# A nanobody at the active site of Natronomonas thioredoxin

A tryptophan, broad and flat, was the landmark of this site on thioredoxin from Natronomonas. It lay just before the Cys-Gly-Pro-Cys motif that thioredoxins use to reduce disulfides. Every complex of target and nanobody described here was modeled, and every outcome was a prediction rather than a measurement.

Target sequence: MSVTLKDFYADWCGPCKTQDPILEELAEDYPDVEFDKVDVDSEQDVANEYQVRSLPTLIVENDQGVVERFVGVTQRDDLETALGDAGA

Starting nanobody: QVQLQESGGGLVQAGGSLRLSCAASGIIIRLNAIAWYRQTPGKQRERIAIIDRGGGIEYVDSVKGRFTISRDDAKNTMYLQMNSLIPEDTAVYYCNLWEQLIDDVELFWGRGTQVTVSS

Backbone model:
């Protein structure tokens, strides 16, 4: 079961900068999870596919599809629950 | 309810000028970052001009010196003055507004206005 956390962001997004250290620390504890940063200005088709309207948007998914979607700055505990639900 | 409505597009000969407008309702443009994007068929939208929340203005190289972004706070309207138009400027032009909240930034788009530059 491949688990991915997609982080939809933009360089001009202040709350995305608040989210970054949370994801960096989380990634140290989840080496088997792919942390995929998606710049909404350069990957617009991916952002449209996931219907991203706010930043940051964090999506936890696995081979079966989207497991959880978070809008806005999201704390580690909520992300860990979603990663566990996805199989990580 | 936030709405952005572009106007001022149309057909113009190369070398000509157009002024695009983006009227906003339900949100105050002075308090937010505002931008113009454009999109040609088969390509992703390109941000070509922006006024950031601090009032700083930036352009992509392809439009510098020819396009001017501005806003009228009393009318809650953003503008794009386009001079010295060339056929490569043909695109749908979208206004975009970024509302920064505490935990997120919301994105709002207009429906777009077509600009066609004939040779």
């Amino acid at each position: 079961m491949s688990v991915t956390l997609k982080d939809f962001y933009a360089d001009w997004c202040g709350p995305c900068k608040t989210q970054d250290p949370i994801l960096e620390e989380l990634a140290e504890d989840y080496p088997d999870v792919e942390f995929d940063k998606v710049d909404v200005d350069s990957e617009q088709d991916v952002a449209n596919e996931y219907q991203v309207r706010s930043l940051p948007t964090l999506i936890v998914e696995n081979d079966q599809g989207v497991v959880e979607r978070f809008v806005g700055v999201t704390q580690r505990d909520d992300l860990e629950t979603a990663l566990g639900d996805a199989g990580a | 309810q936030v709405q952005l409505q572009e106007s001022g597009g149309g057909l113009v000969q190369a070398g000509g000028s157009l002024r695009l407008s983006c009227a906003a309702s339900g949100i105050i443009i002075r308090l937010n970052a505002i931008a113009w994007y454009r999109q040609t068929p088969g390509k992703q939208r390109e941000r070509i001009a922006i006024i950031d929340r601090g009032g700083g203005i930036e352009y992509v190289d392809s439009v510098k010196g020819r396009f001017t972004i501005s806003r009228d706070d009393a009318k809650n309207t953003m503008y794009l003055q386009m001079n010295s138009l060339i056929p490569e400027d043909t695109a749908v032009y979208y206004c975009n507004l970024w509302e920064q909240l505490i935990d997120d930034v919301e994105l709002f788009w207009g429906r777009g206005t077509q600009v066609t530059v004939s040779s």

Residues were numbered sequentially along each chain, not by an antibody scheme.

At the start, the binder's CDR3 loop lay across the site. Its Trp98, Val105 and Leu107 rested against target Trp12, and its Gln100 against target Pro15. Backbone hydrogen bonds tied binder Asp103, Val105 and Leu107 to target Val73, Leu55 and Arg53, respectively. In the binder's framework, Tyr37 and Arg47 met target Asp41, while Gln44 and Arg45 met target Gln44.

## CDR3 beside target Cys13 and Ser54

The first mutant had leucine in place of binder Val105, and relative to the starting design it was predicted to bind far worse. Valine had nestled against target Trp12, Cys13 and Pro15 while its backbone paired with target Leu55. The mutant could not be placed reliably on the target, leaving no new contacts to compare. Possibly the loop, as it then stood, had no room for an extra carbon. The starting design remained the template, meaning the best design so far, on which each new mutant was built.

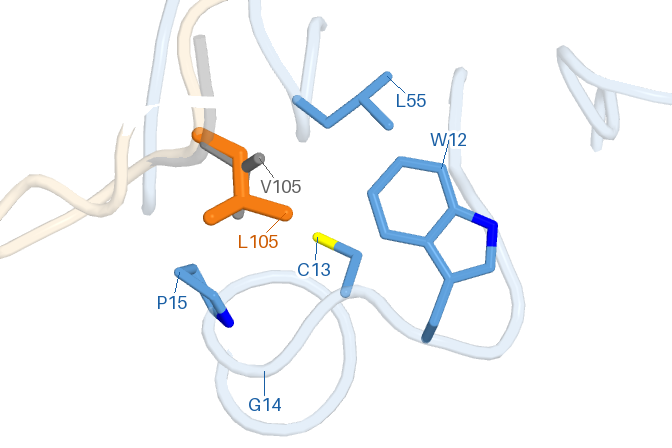
Leucine in place of binder Val105, with the old side chain gray, the new one orange, and target Trp12, Cys13, Gly14, Pro15 and Leu55 blue. Each close-up shows one of several predicted models, with close polar atoms joined by dashes; the text counts only contacts that most of the models share.

The mutant with leucine in place of binder Asp104 was modeled as engaging the target more strongly than the template did. Aspartate had leaned on target Ser54, whereas leucine lightly brushed a wider patch: target Pro15, Ser54, Leu55, Pro56, Val71 and Gly72. With contacts so light, the gain may have come from removing a charge beside a largely nonpolar surface, where a carboxylate gives up water for little return. This mutant became the template.

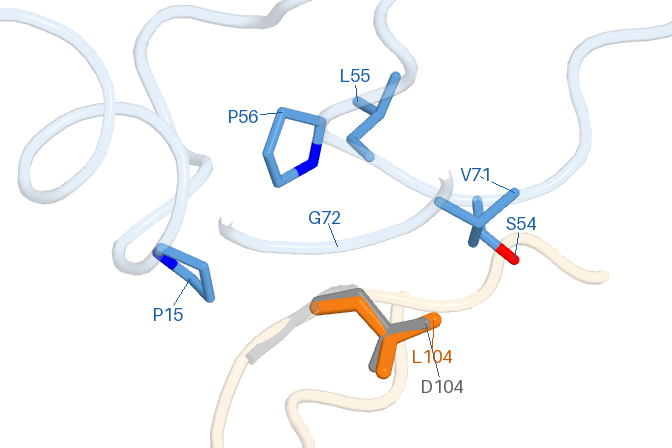
Leucine in place of binder Asp104, with target Pro15, Ser54, Leu55, Pro56, Val71 and Gly72.

Isoleucine in place of binder Leu101 came with aspartate in place of Val105, and on this prediction the pair would make binding much weaker. Leu101 had only grazed target Pro15, while Val105 had sat against target Trp12, Cys13 and Pro15. No dependable arrangement emerged for the mutant. A charge in that hydrophobic niche seemed the likelier cause, though neither substitution was tested alone.

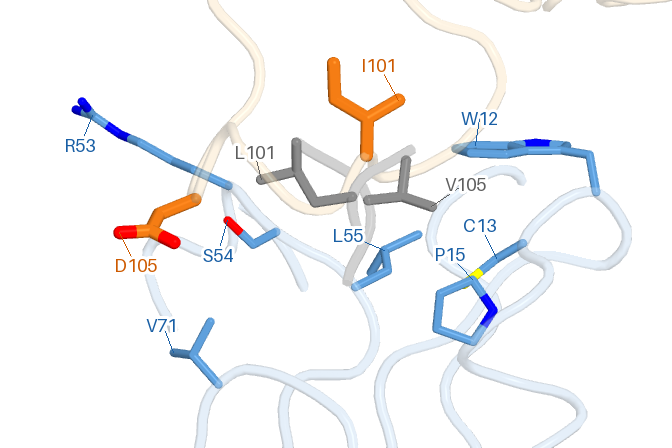
Isoleucine in place of binder Leu101 and aspartate in place of Val105, laid onto the template's pose near target Trp12, Cys13, Pro15 and Leu55.

## The stretch near target Pro15 and Val73

Applied to the template, tyrosine in place of binder Ile102 was computed to be roughly binding-neutral. Isoleucine had skimmed target Pro15, and tyrosine found no lasting contact. Binder Gln44 gained a hydrogen bond to the backbone of target Ser42, without evident benefit. The template kept Ile102.

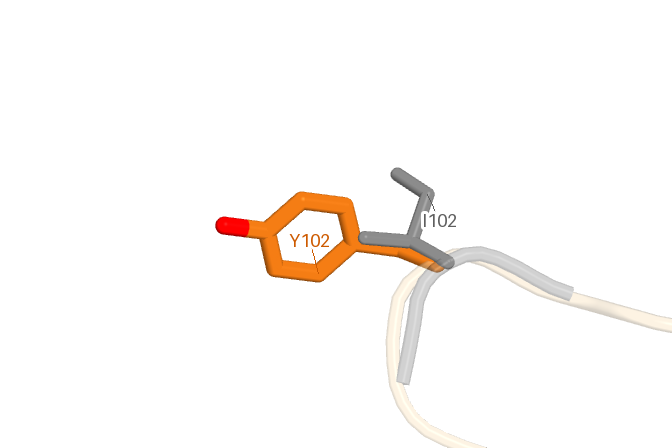
Tyrosine in place of binder Ile102, with no target residue close enough to be drawn.

In the models, serine in place of binder Asp103 appeared about neutral. Like aspartate, serine lay against target Val73 and paired with it backbone to backbone, a bond that needs no particular side chain. The hydrogen bond from binder Gln44 to target Ser42 appeared again, but the template stayed unchanged.

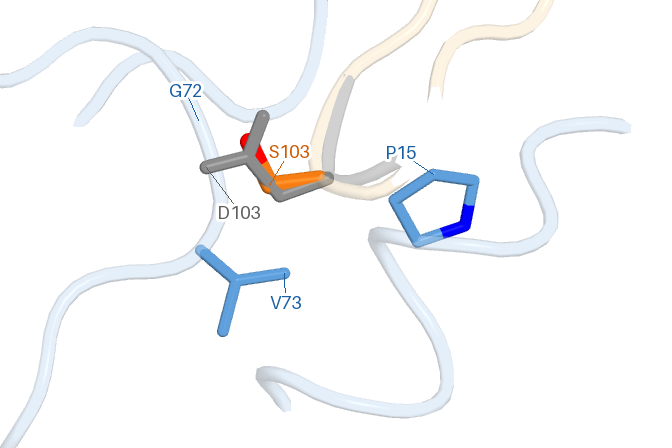
Serine in place of binder Asp103, with target Pro15, Gly72 and Val73.

Swapping in proline for binder Leu101 and valine for Asp103 was expected to leave a far weaker binder. The template had a glancing contact from Leu101 to target Pro15 and a backbone bond from Asp103 to target Val73, but the mutant's placement was too uncertain to read. Proline and the beta-branched valine both restrict backbone shape, so either might have distorted the loop. Both were dropped.

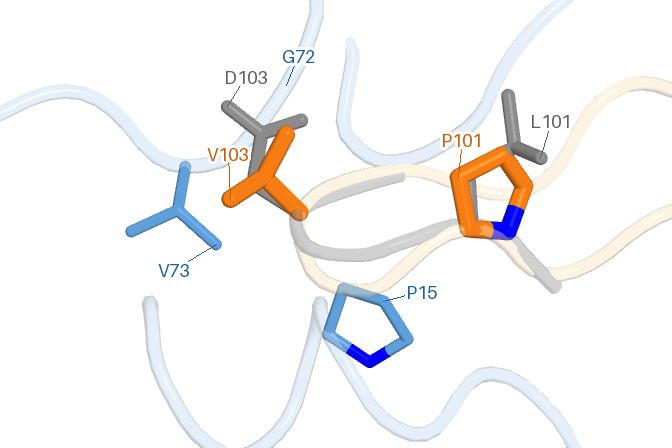
Proline in place of binder Leu101 and valine in place of Asp103, with target Pro15, Gly72 and Val73.

Relative to the template, a mutant with tyrosine in place of binder Leu104 was predicted to bind about the same. Leucine's diffuse touches gave way to firmer contact with target Ser54. The position apparently accepted a large uncharged ring, consistent with loss of charge explaining the earlier gain. Leu104 stayed.

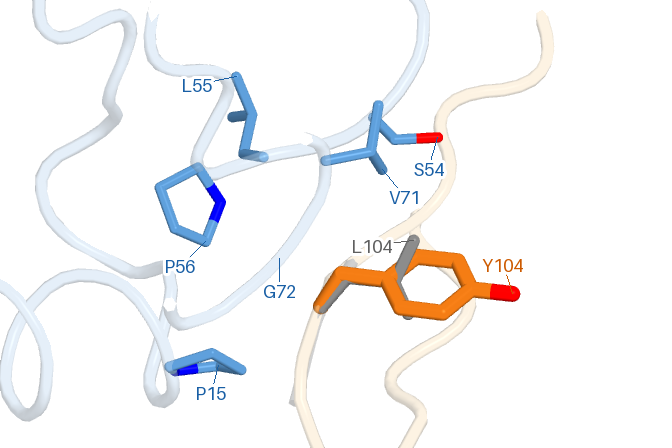
Tyrosine in place of binder Leu104, with target Pro15, Ser54, Leu55, Pro56, Val71 and Gly72.

With phenylalanine in place of Ile102, the modeled binder engaged the target about as strongly as the template did. The faint contact with target Pro15 disappeared, and the ring, like tyrosine's, found no steady partner. Added hydrophobic surface presumably offered little when it had nothing to cover.

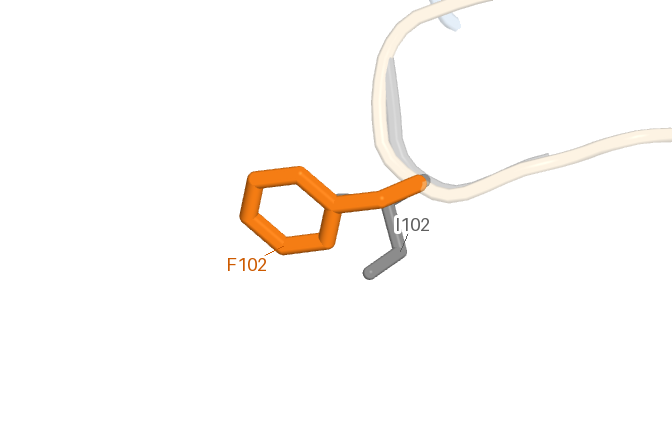
Phenylalanine in place of binder Ile102, with no target residue near enough to show.

Proline in place of binder Ile102 would, on this prediction, make binding little different. It grazed target Pro15 as isoleucine had, and binder Leu107 gained contact with target Leu55. Even a constrained backbone seemed acceptable at 102, though the substitution was not carried forward.

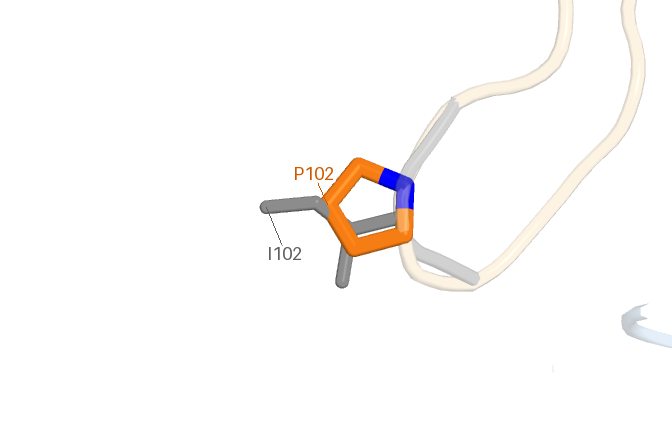
Proline in place of binder Ile102, with no target residue within drawing distance.

## Around target Trp12 and Pro15

Applied to the template, arginine in place of binder Trp98 favored predicted binding. Both side chains lay against target Trp12. Arginine's flat, positive guanidinium group can stack on an indole ring, and such a cation–π interaction was one plausible reason. Elsewhere, binder Gln44 bonded to the backbone of target Ser42 and binder Leu107 reached target Leu55, while the salt bridge from binder Arg47 to target Asp41 was lost. Arg98 joined Leu104 in the template.

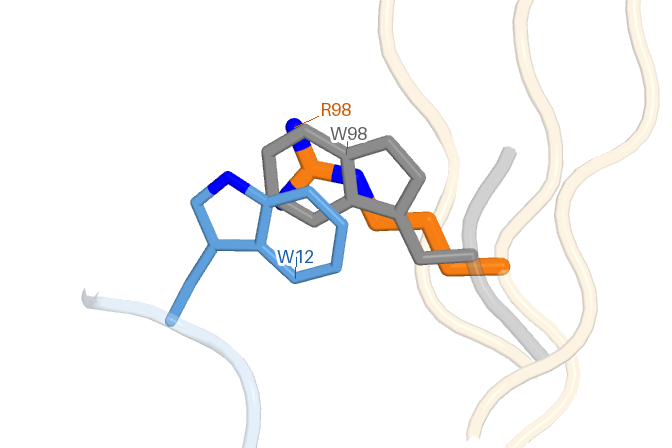
Arginine in place of binder Trp98, with target Trp12.

Glutamate in place of binder Gln100, together with leucine in place of Val105, appeared to boost binding in the models. Gln100 had by then been only skimming target Pro15, and glutamate settled against it. Leu105 kept valine's contacts with target Trp12, Cys13 and Pro15 and its backbone bond to target Leu55. Binder Leu104 also closed onto target Ser54, Val71 and Gly72. Both substitutions entered the template.

Leucine at 105 had fared very poorly in the starting design. Here it had Arg98, Glu100 and Leu104 around it, which suggested that its fit depended on the rest of the loop. Which neighbor mattered was unresolved, and neither new substitution could be credited alone.

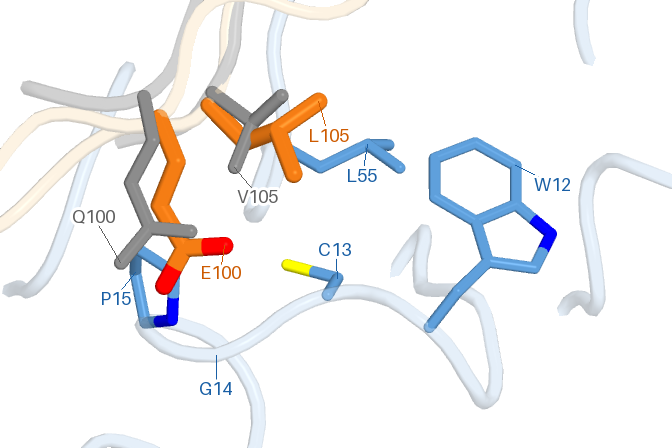
Glutamate in place of binder Gln100 and leucine in place of Val105, with target Trp12, Cys13, Gly14, Pro15 and Leu55.

Swapping in isoleucine for binder Arg98 was predicted to leave a much weaker binder. Isoleucine still met target Trp12, but binder Glu100 lost its packing against target Pro15, as did binder Leu104 against target Ser54 and Val71. New contacts, from binder Arg45 to target Gln44 and binder Glu106 to target Ser54, did not compensate. A short, branched side chain, lacking the reach and flat face of arginine or tryptophan, may have shifted the loop. Arg98 was retained.

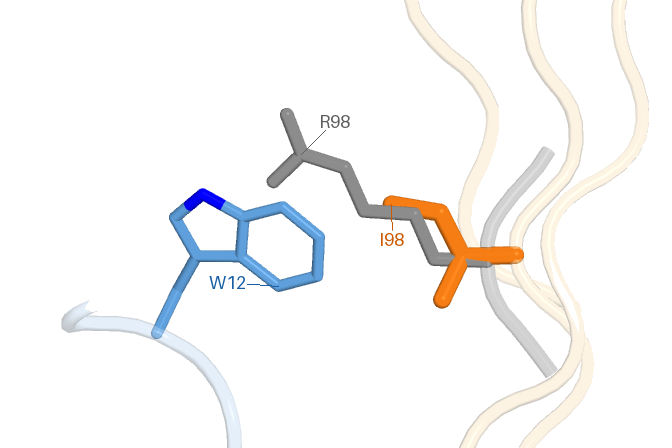
Isoleucine in place of binder Arg98, with target Trp12.

## Along the backbone bonds to target Val73 and Leu55

Relative to the template, glutamate in place of binder Asp103 gave about the same predicted binding. The longer acid preserved both the packing and the backbone bond with target Val73, and its extra reach found nothing new. Asp103 stayed.

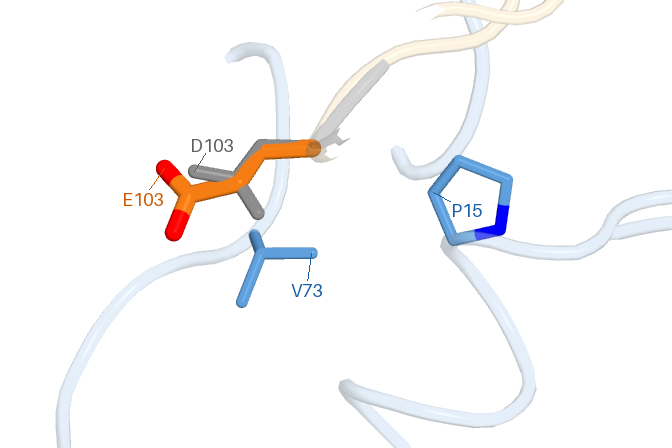
Glutamate in place of binder Asp103, with target Pro15 and Val73.

The mutant with proline in place of binder Ile102 and tyrosine in place of Asp103 was computed to engage the target about as strongly as the template. Proline kept the light touch on target Pro15, and tyrosine held target Val73 as aspartate had. This again suggested that 103 contributed mainly through its backbone. Neither was adopted.

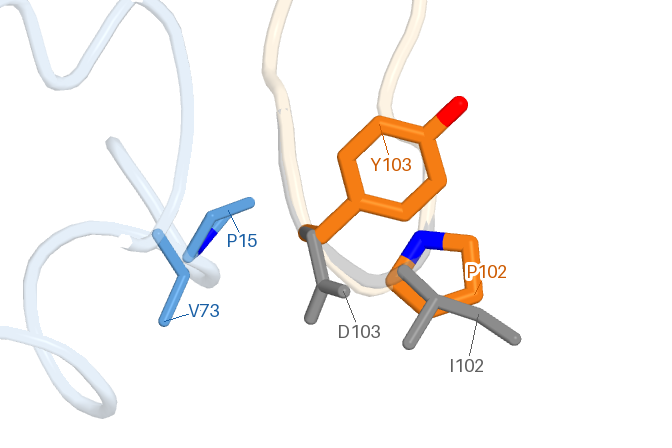
Proline in place of binder Ile102 and tyrosine in place of Asp103, with target Pro15 and Val73.

Serine in place of binder Leu101 and asparagine in place of Leu105 would, by prediction, make binding far weaker. Leu101 had brushed target Pro15, and Leu105 had filled the niche at target Trp12, Cys13 and Pro15. The mutant yielded no trustworthy complex. Asparagine is close to leucine in size, so polarity in that niche was a reasonable suspect. However, every mutant altered at 101 had also fared badly, and a role for Leu101 in shaping the loop remained possible.

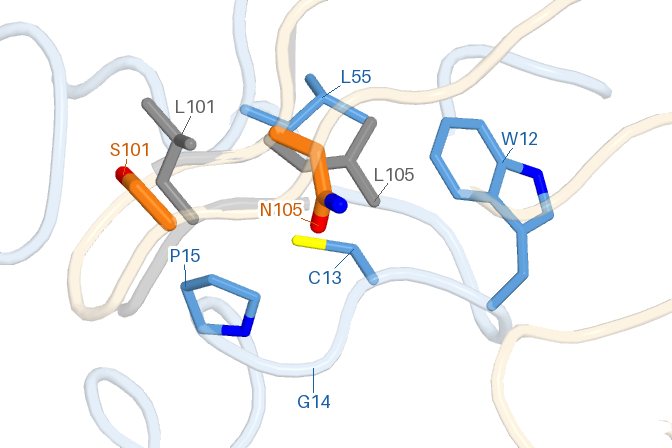
Serine in place of binder Leu101 and asparagine in place of Leu105, with target Trp12, Cys13, Gly14, Pro15 and Leu55.

Applied to the template, methionines in place of binder Asp103 and Leu104 were close to binding-neutral in the models. Met103 maintained the hold on target Val73. Met104 packed only against target Val71, where leucine had also covered Ser54 and Gly72, and binder Leu105 eased off target Pro15. Those losses apparently cost little, and the template stood.

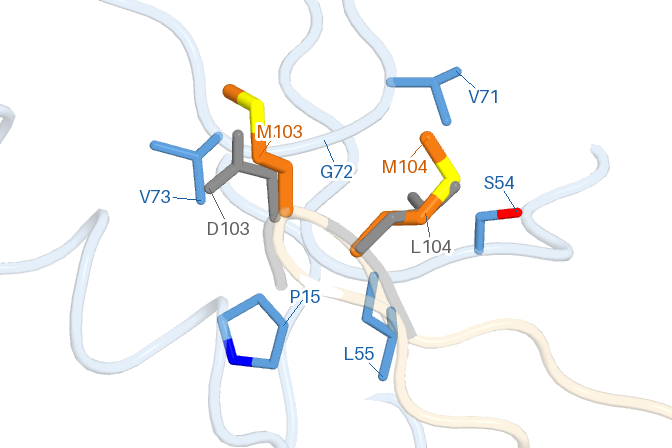
Methionines in place of binder Asp103 and Leu104, with target Pro15, Ser54, Leu55, Val71, Gly72 and Val73.

Serine in place of binder Leu104 appeared about neutral for predicted binding. Leucine's packing against target Ser54, Val71 and Gly72 shrank to faint touches on target Pro15, Leu55 and Gly72. Binder Leu105 loosened from target Pro15, while binder Glu106 gained a hydrogen bond to target Ser54. That a small polar residue could match leucine suggested that avoiding aspartate's charge mattered more than bulk. The template kept leucine.

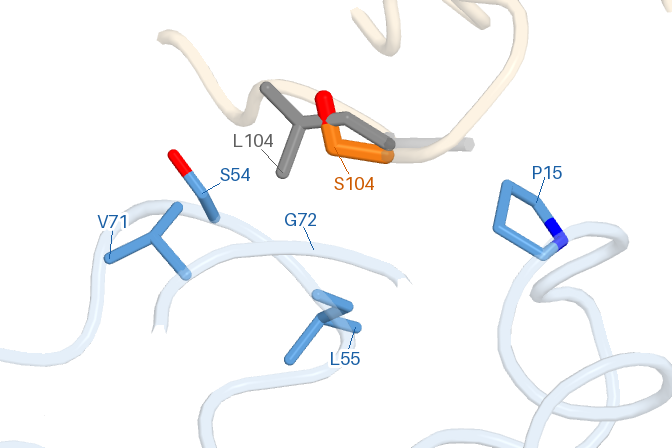
Serine in place of binder Leu104, with target Pro15, Ser54, Leu55, Val71 and Gly72.

Swapping in methionine for binder Ile102 and phenylalanine for Leu105 was expected to leave a much weaker binder. Methionine grazed target Pro15 as before, and phenylalanine kept leucine's contacts with target Trp12, Cys13, Pro15 and Leu55. However, packing was lost between binder Glu100 and target Pro15 and between binder Leu104 and target Ser54, although binder Glu106 gained a hydrogen bond to that serine. Given the tolerance at 102, an oversized ring at 105 displacing its neighbors was the likelier explanation, but it was not isolated.

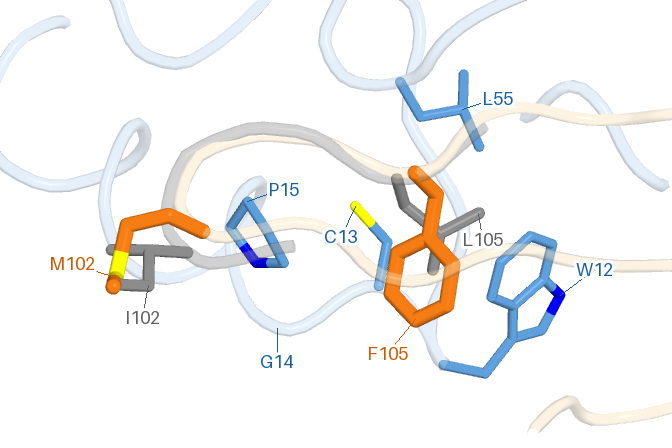
Methionine in place of binder Ile102 and phenylalanine in place of Leu105, with target Trp12, Cys13, Gly14, Pro15 and Leu55.

## The whole interface

The best design carried Arg98, Glu100, Leu104 and Leu105, and it was predicted to bind far better than the start. Its interface was modeled with confidence and again included the salt bridge from binder Arg47 to target Asp41.

Final nanobody: QVQLQESGGGLVQAGGSLRLSCAASGIIIRLNAIAWYRQTPGKQRERIAIIDRGGGIEYVDSVKGRFTISRDDAKNTMYLQMNSLIPEDTAVYYCNLREELIDLLELFWGRGTQVTVSS

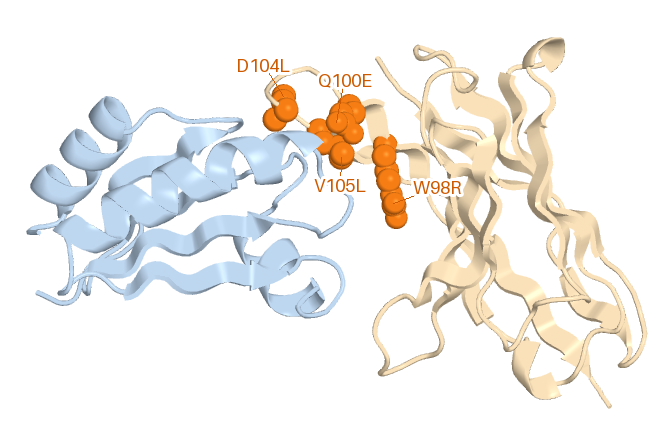
The final complex, with the target pale blue, the binder pale orange and the side chains that differ from the start as orange spheres.

The predictions favored a CDR3 that gathered around target Trp12 and Pro15, with backbone bonds from binder positions 103, 105 and 107 to target Val73, Leu55 and Arg53. Binder Leu107 and the framework contacts to target Asp41, Ser42 and Gln44 belonged to that interface but were never varied. At binder position 98, arginine was preferred to tryptophan and strongly to isoleucine. Position 105 suited a modest aliphatic side chain: valine in the starting loop, or leucine alongside Arg98, Glu100 and Leu104. Position 104 accepted uncharged residues of very different sizes, and 102 and 103 took varied side chains without gain.

The predictions argued against aspartate at 104 and isoleucine at 98. On the less certain evidence of paired substitutions, they also argued against replacing Leu101, combining proline at 101 with valine at 103, and placing a charged, polar or bulky aromatic side chain at 105.